# Tuning a nanobody against CutA

The target is the divalent-cation tolerance protein CutA from Crateriforma: MNNSVAAMVQVVTTVETSEQSEQLAGQLLDARLAACIQVDGPIRSHYVWKETRQSANEYRLVIKTRSELTESLVRRLSEIHPYETPEILVTPVIWAAKDYLAWVREQTDGA

The starting binder is a nanobody of 125 residues: DVQLVESGGGLVQPGGSLRLSCAASGRTFSTYAMGWFRQAPGKAREFVVAIRRNGITHDAVSLEGRFTISRDNAKNTVYLQINSLRPEDTAVYYCASKDADGRGSILNPDNVDYWGQGTLVTVSS

Modelled complex:
Amino acid sequence: MNNSVAAMVQVVTTVETSEQSEQLAGQLLDARLAACIQVDGPIRSHYVWKETRQSANEYRLVIKTRSELTESLVRRLSEIHPYETPEILVTPVIWAAKDYLAWVREQTDGA
Amino acid sequence: DVQLVESGGGLVQPGGSLRLSCAASGRTFSTYAMGWFRQAPGKAREFVVAIRRNGITHDAVSLEGRFTISRDNAKNTVYLQINSLRPEDTAVYYCASKDADGRGSILNPDNVDYWGQGTLVTVSS
């Protein structure tokens, strides 16, 4: 079912500080659950909480890994994430350059 | 409104152990993340450990795993077990709570919704 299953995924999460983003990135890379983690920030998040409009600065992580590691990655993120209710979103990658995908597999081998 | 009352502080010898308690009253305890901070004389209040509603814990890496948090939802109480006490652990220890449904983490003291009054732990040098 190769055409119906993406070879890799991107996973997005956010944290409150740059230090938290570095800690998450380091732990996920050390566990070989991701090949690359890009950090954006600060970004401005707007949301409603307890019927009040709120906003906060956050840092966004974009995590690249093989599709087969999705469950393990999400579970580890849920365990190490500092938020009680973290944003964790998984998006299938419908196309990746051949050499990049090979590199992603190599970096996550042994996870 | 939530009230947090710490107990169990006191004078201990280096290498010893101590268990602090934090009793919560008021709103539903089980909907809050709970944690412990400490403040040594002349220093900023620093994060020690936290426990989420689902029981997952986070601790400050610099404390080398010597501090363990647990919660008893039936008794509305959170505990802090401190092992291998050192003189630098001397501080006022504060119980903290944060509504777990909001964004951000209890690890940041600016996100804490309710603080206890603190209990002093003194480790003799």

Numbering runs sequentially along each chain and follows no antibody scheme. All structures and binding effects here are model predictions, not experimental findings.

The site centers on target residues S78 to E84, where a helix runs out into a loop. The binder's CDR2 lies along this stretch, with R52 and H58 hydrogen-bonding to its backbone and R53 forming a salt bridge to target E84. CDR3 covers a neighboring surface that includes the target's aromatic Y47 and W49, acidic E16, E58 and E87, and basic K50.

Each mutant is compared with its parent, the best design so far. Mutations always refer to the binder.

## 1. R52V/N108R

R52V/N108R probably leaves the binder holding the target less tightly. In the parent, R52 hydrogen-bonds to the target backbone at S78 and Y83, and N108 bonds to target E16. Valine has no side-chain donor to replace arginine's, a plausible cost, but the mutant cannot be placed reliably and neither mutation can be blamed alone. The starting design remains the parent.

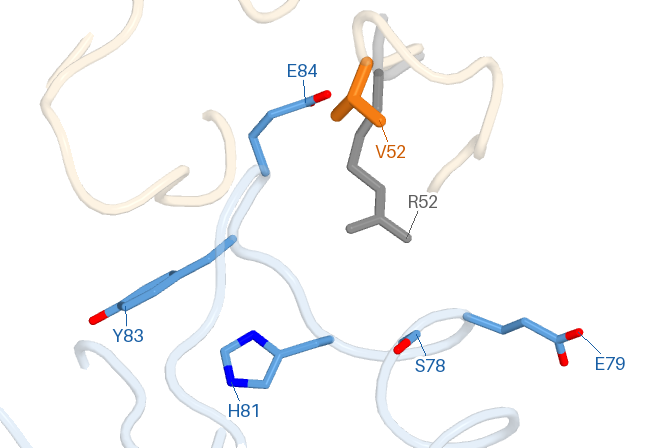
R52V is laid onto the parent's pose near target S78, Y83 and E84, with the old side chain gray, the new one orange and target residues blue. The close-ups each come from a single predicted structure, whose polar contacts are dashed; a bond that most other predictions lack is treated as absent in the text.

## 2. D101Y

From what the model says, D101Y likely enhances binding. Both side chains rest against target W49, but an aromatic ring may suit tryptophan better, and shedding a negative charge may help at an acidic site. Elsewhere, binder K98 gains a salt bridge to target E84, while binder R53 and H58 each give up hydrogen bonding. D101Y is carried forward.

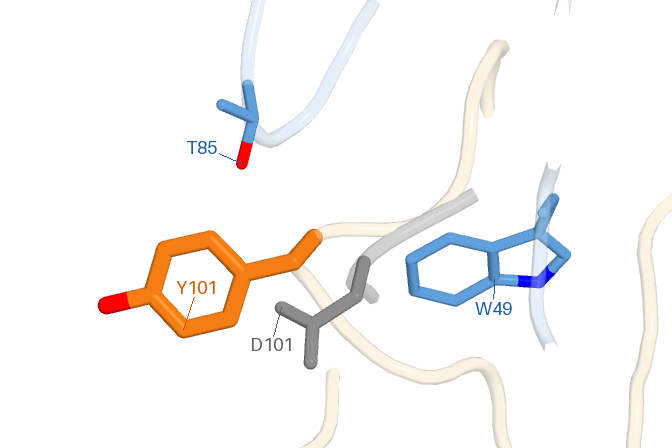
D101Y is shown with target W49 and T85.

## 3. D99F/G102D

The predicted effect of D99F/G102D on binding is strongly detrimental. The parent's D99 lies against target W49, which its G102 only grazes, and the mutant has no dependable bound structure. Phenylalanine may crowd this spot, or the new aspartate may restrict a loop that glycine leaves flexible. Both are discarded.

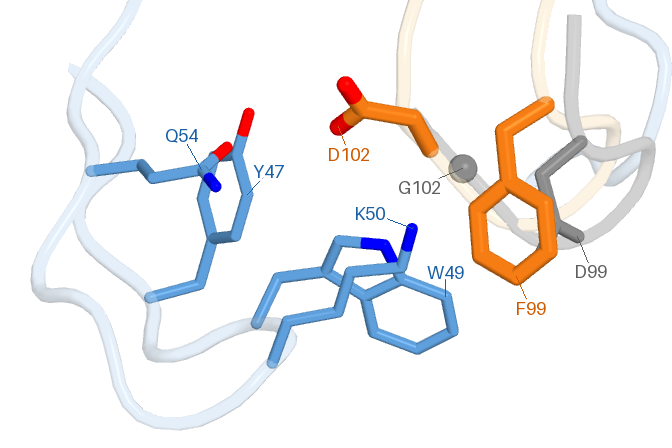
D99F/G102D is shown with target Y47, W49, K50 and Q54.

## 4. A100R

A100R is predicted to render the binder far less potent at binding the target. In the parent, the backbone of A100 hydrogen-bonds to target T85. No convincing complex emerges for the mutant, so contacts cannot explain the drop. Alanine stays.

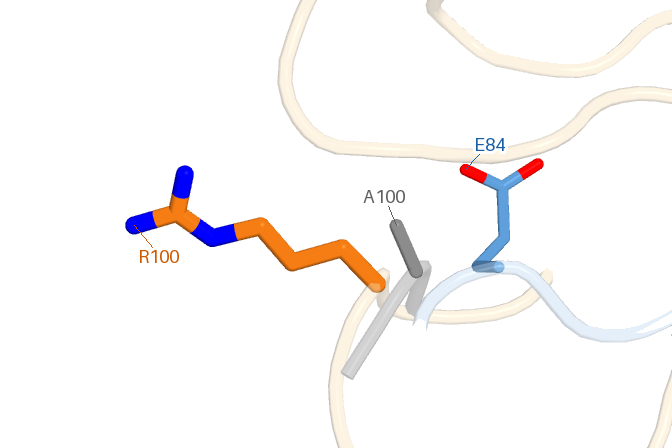
A100R is shown beside target E84.

## 5. G102I/I106K

The computed binding outlook for G102I/I106K is strongly negative. The parent's G102 sits at the edge of target W49, and the backbone of its I106 bonds to target E84. A branched residue at 102 or a charge at 106 might reshape CDR3, although the mutant's placement is too uncertain to tell. Neither is kept.

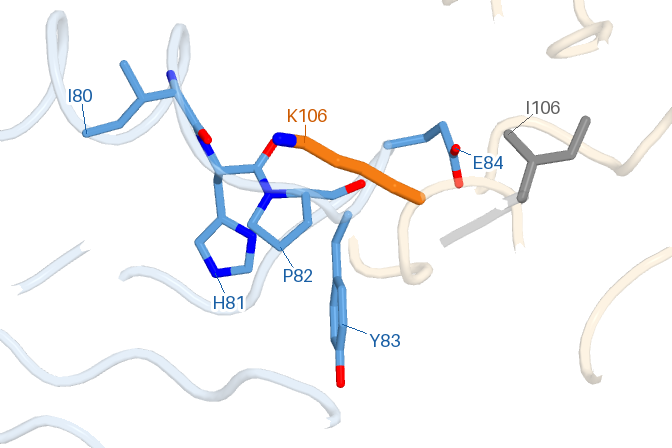
I106K is laid onto the parent's pose beside target residues I80 to E84.

## 6. Y101E/N108R

Y101E/N108R is expected to leave the binder holding the target much less tightly. It removes the ring that lies on target W49 and the amide that bonds to target E16, and no reliable binding mode remains. Returning an acid to 101 may be costly, but N108R also appears in mutant 1, so either could be responsible. The parent is unchanged.

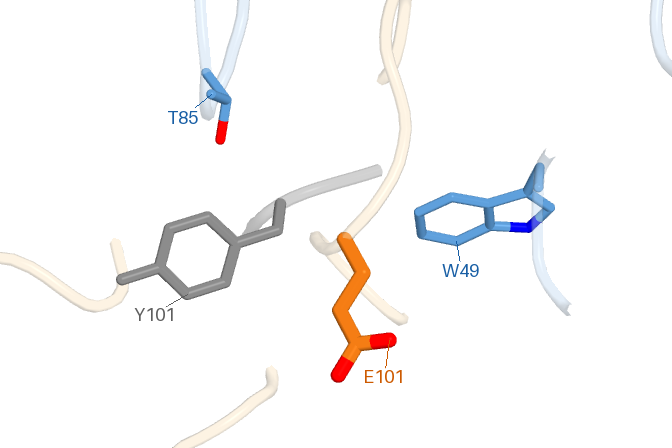
Y101E is shown with target W49 and T85.

## 7. R52K/I56Y

According to the model, R52K/I56Y likely enhances binding. Binder K52 keeps arginine's hydrogen bonds to the target backbone at S78, H81 and Y83, and adds E79. Its compact ammonium group probably fits well among the carbonyls exposed where the helix ends.

Where binder I56 only brushes target E79, Y56 lies against target I80 and hydrogen-bonds to target Q27. Binder R53 also regains its salt bridge to target E84 as binder K98 loses its own. Credit cannot be divided between the mutations, and both are carried forward.

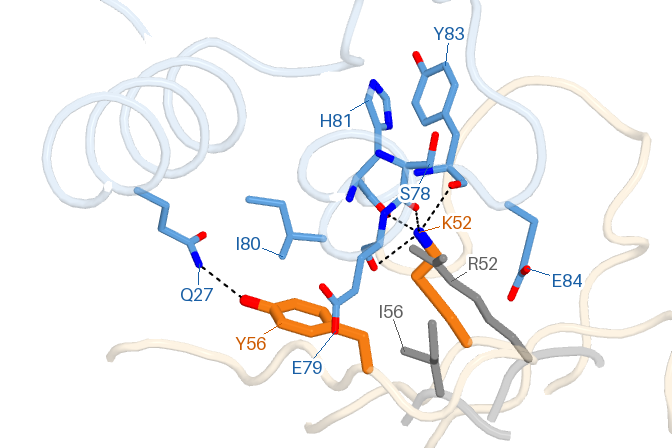
R52K/I56Y is shown with target Q27, S78, E79, I80, H81 and Y83.

## 8. R53Y/N54K

The modelled effect of R53Y/N54K on binding is detrimental. Binder Y53 retains a backbone hydrogen bond to target E84 but loses arginine's packing and salt bridge there. Binder K54 gives up asparagine's bond to the backbone of target E79 and scarcely reaches E84. A positive charge moved one position along seems a poor substitute, and the parent stays.

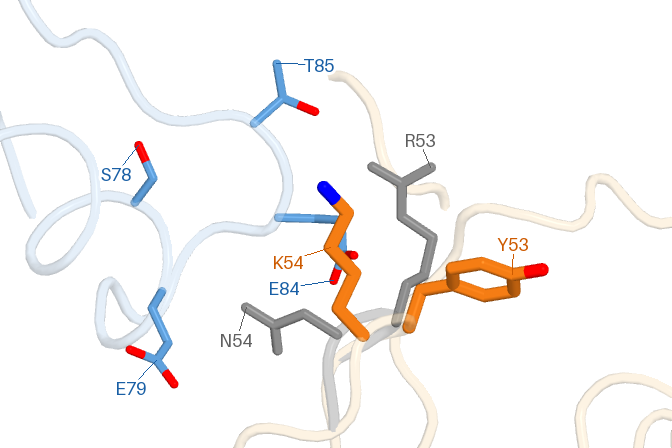
R53Y/N54K is shown with target S78, E79, E84 and T85.

## 9. S105T

In the prediction, S105T renders the binder less potent at binding the target. Threonine preserves serine's contacts with target Q20, P82 and Y83 and adds hydrogen bonding to target E16, while binder H58 loses its bond to the backbone of target I80. These contacts do not readily explain the decline, a reminder that added hydrogen bonds need not improve a design. Serine is retained.

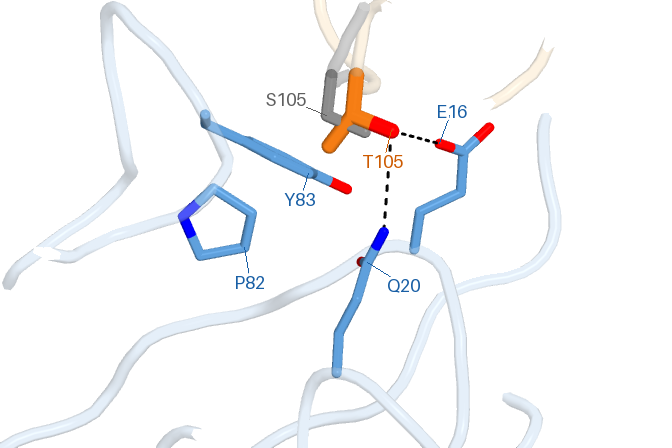
S105T is shown with target E16, Q20, P82 and Y83.

## 10. A100R

On the parent that now carries R52K/I56Y, the predicted binding outlook for A100R is neutral. Like alanine, arginine rests against target E84 and bonds through its backbone to target T85, forming no salt bridge of its own. The contrast with mutant 4 suggests that a mutation's cost depends on the rest of the interface. It is not adopted.

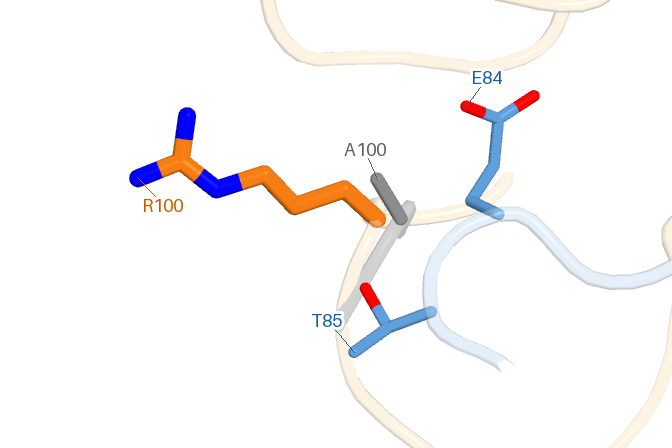
A100R is shown with target E84 and T85.

## 11. Y56R/H58W

Y56R/H58W probably loosens the binder's modelled hold on the target. Binder R56 still meets target I80 but lacks tyrosine's bond to target Q27. Binder W58 lies against target H81 and P82 without histidine's bond to the I80 backbone, and binder K52 lets go of target E79. The new packing apparently fails to repay the lost polar contacts, and the pair is dropped.

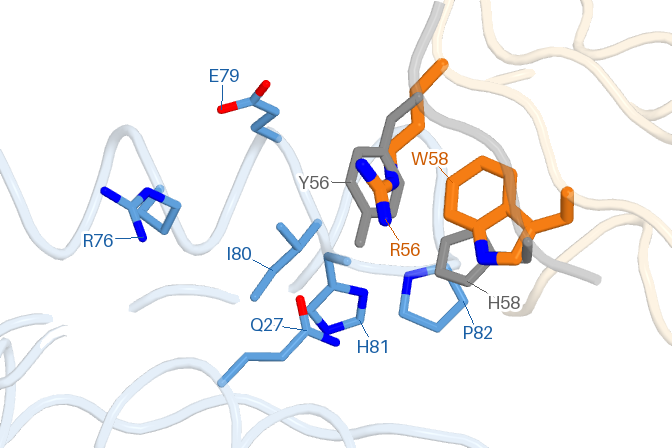
Y56R/H58W is shown with target Q27, I80, H81 and P82.

## 12. K52L

From what the model says, K52L likely diminishes binding sharply. Leucine touches target P82 and E84, but all of lysine's hydrogen bonds to the target backbone disappear. This single mutation supports what mutant 1 could only suggest: position 52 seems to need a positively charged donor. Lysine stays.

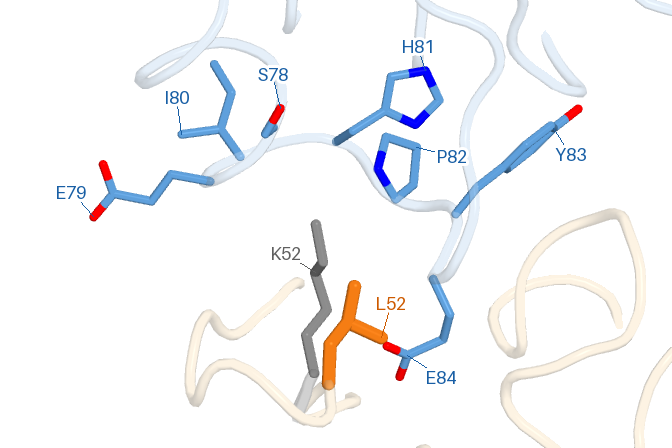
K52L is shown with target residues S78 to E84.

## 13. H58V/G104S

The computed effect of H58V/G104S on binding is unfavorable. The parent's H58 bonds to the backbone of target I80 and leans on target P82, whereas V58 makes no lasting contact. Binder position 104 only skims target E16 and Y83 with either residue. Losing histidine is the likelier cause, though it is not tested alone. Neither mutation is kept.

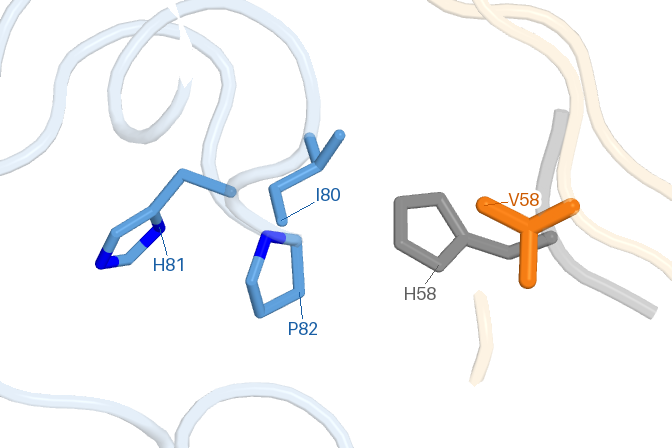
H58V is shown with target I80, H81 and P82.

## 14. Y101G

Y101G is predicted to make the binder neither more nor less potent at binding the target. In this parent, Y101 has only glancing contact with target W49 and T85, as does glycine. Read alongside mutants 2 and 6, this suggests that avoiding an acid at 101 matters more than having a ring. The parent keeps tyrosine.

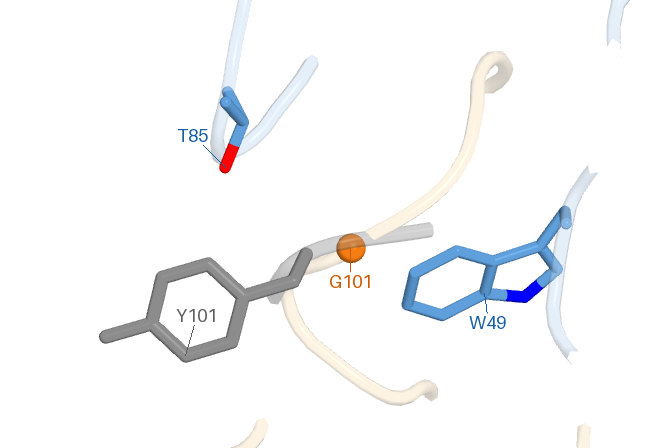
Y101G is shown with target W49 and T85.

## 15. K98I/G102R

The predicted binding outlook for K98I/G102R is positive. Binder R102 settles against target W49, which glycine hardly reaches, and arginine's long, cationic side chain generally suits an indole ring. Position 98 has no stable target contact before or after, so any contribution from it is probably indirect. Nearby, binder D99 gains a salt bridge to target K50, and binder A100 pairs backbone to backbone with target T85. The mutations are carried forward together, their separate effects unknown.

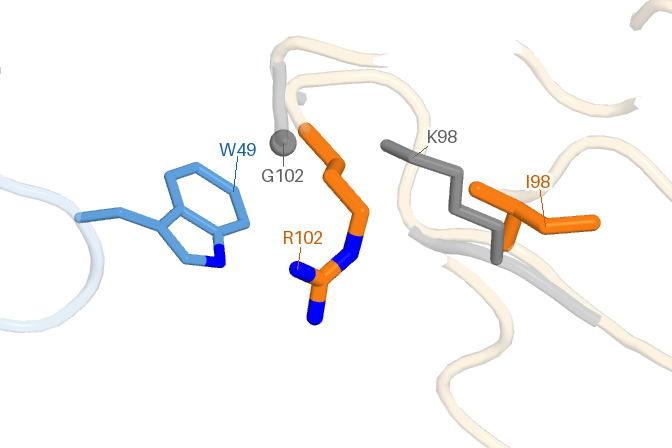
K98I/G102R is shown with target W49.

## 16. A33Y/S105V

A33Y/S105V is expected to leave the binder holding the target far less tightly. Binder V105 stays against target E16 and Y83 but loses serine's hydrogen bonds to target E16 and Q20. Binder Y33 reaches target P82 and E84, yet the backbone pairing of binder A100 with target T85 is lost. Either mutation may contribute, though threonine and valine together hint that branching at 105 fits poorly. The parent stands.

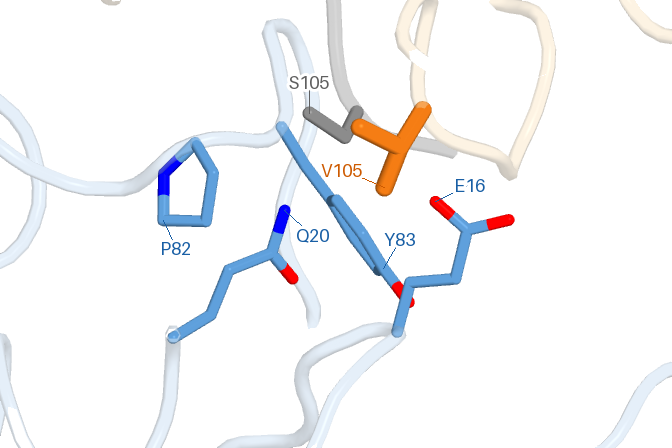
S105V is shown with target E16, Q20, P82 and Y83.

## What CutA wants from a binder

The best design is mutant 15, which carries R52K/I56Y/K98I/D101Y/G102R. It is predicted to bind far better than the starting nanobody, and its interface is modelled with confidence.

Its sequence is: DVQLVESGGGLVQPGGSLRLSCAASGRTFSTYAMGWFRQAPGKAREFVVAIKRNGYTHDAVSLEGRFTISRDNAKNTVYLQINSLRPEDTAVYYCASIDAYRRGSILNPDNVDYWGQGTLVTVSS

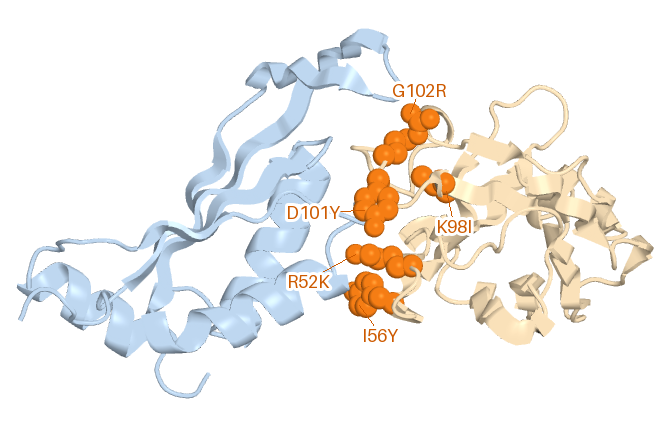
The final complex shows the target in pale blue and the binder in pale orange, with side chains that differ from the start as orange spheres.

In CDR2, the predictions favor a lysine at 52 that donates hydrogen bonds to the backbone where the target's helix ends, and an arginine at 53 paired with target E84. Tyrosine at 56 and histidine at 58 cover target E79, I80 and P82.

In CDR3, they favor arginine at 102 against target W49, tested only with isoleucine at 98, along with aspartate at 99 facing target K50 and a small serine at 105 beside target E16 and Q20. Binder R103 forms salt bridges to target E58 and E87, and binder N108 and N111 bond to target E16, although none of these is mutated in isolation.

The predictions argue against an aliphatic residue at 52, a branched one at 105 and probably an acid at 101. Less certainly, they disfavor replacing binder R53, H58 or N108, while arginine at 100 is neutral at best. Above all, they favor positive side chains with a specific partner to meet, since adding positive charge near this acidic site does not reliably help.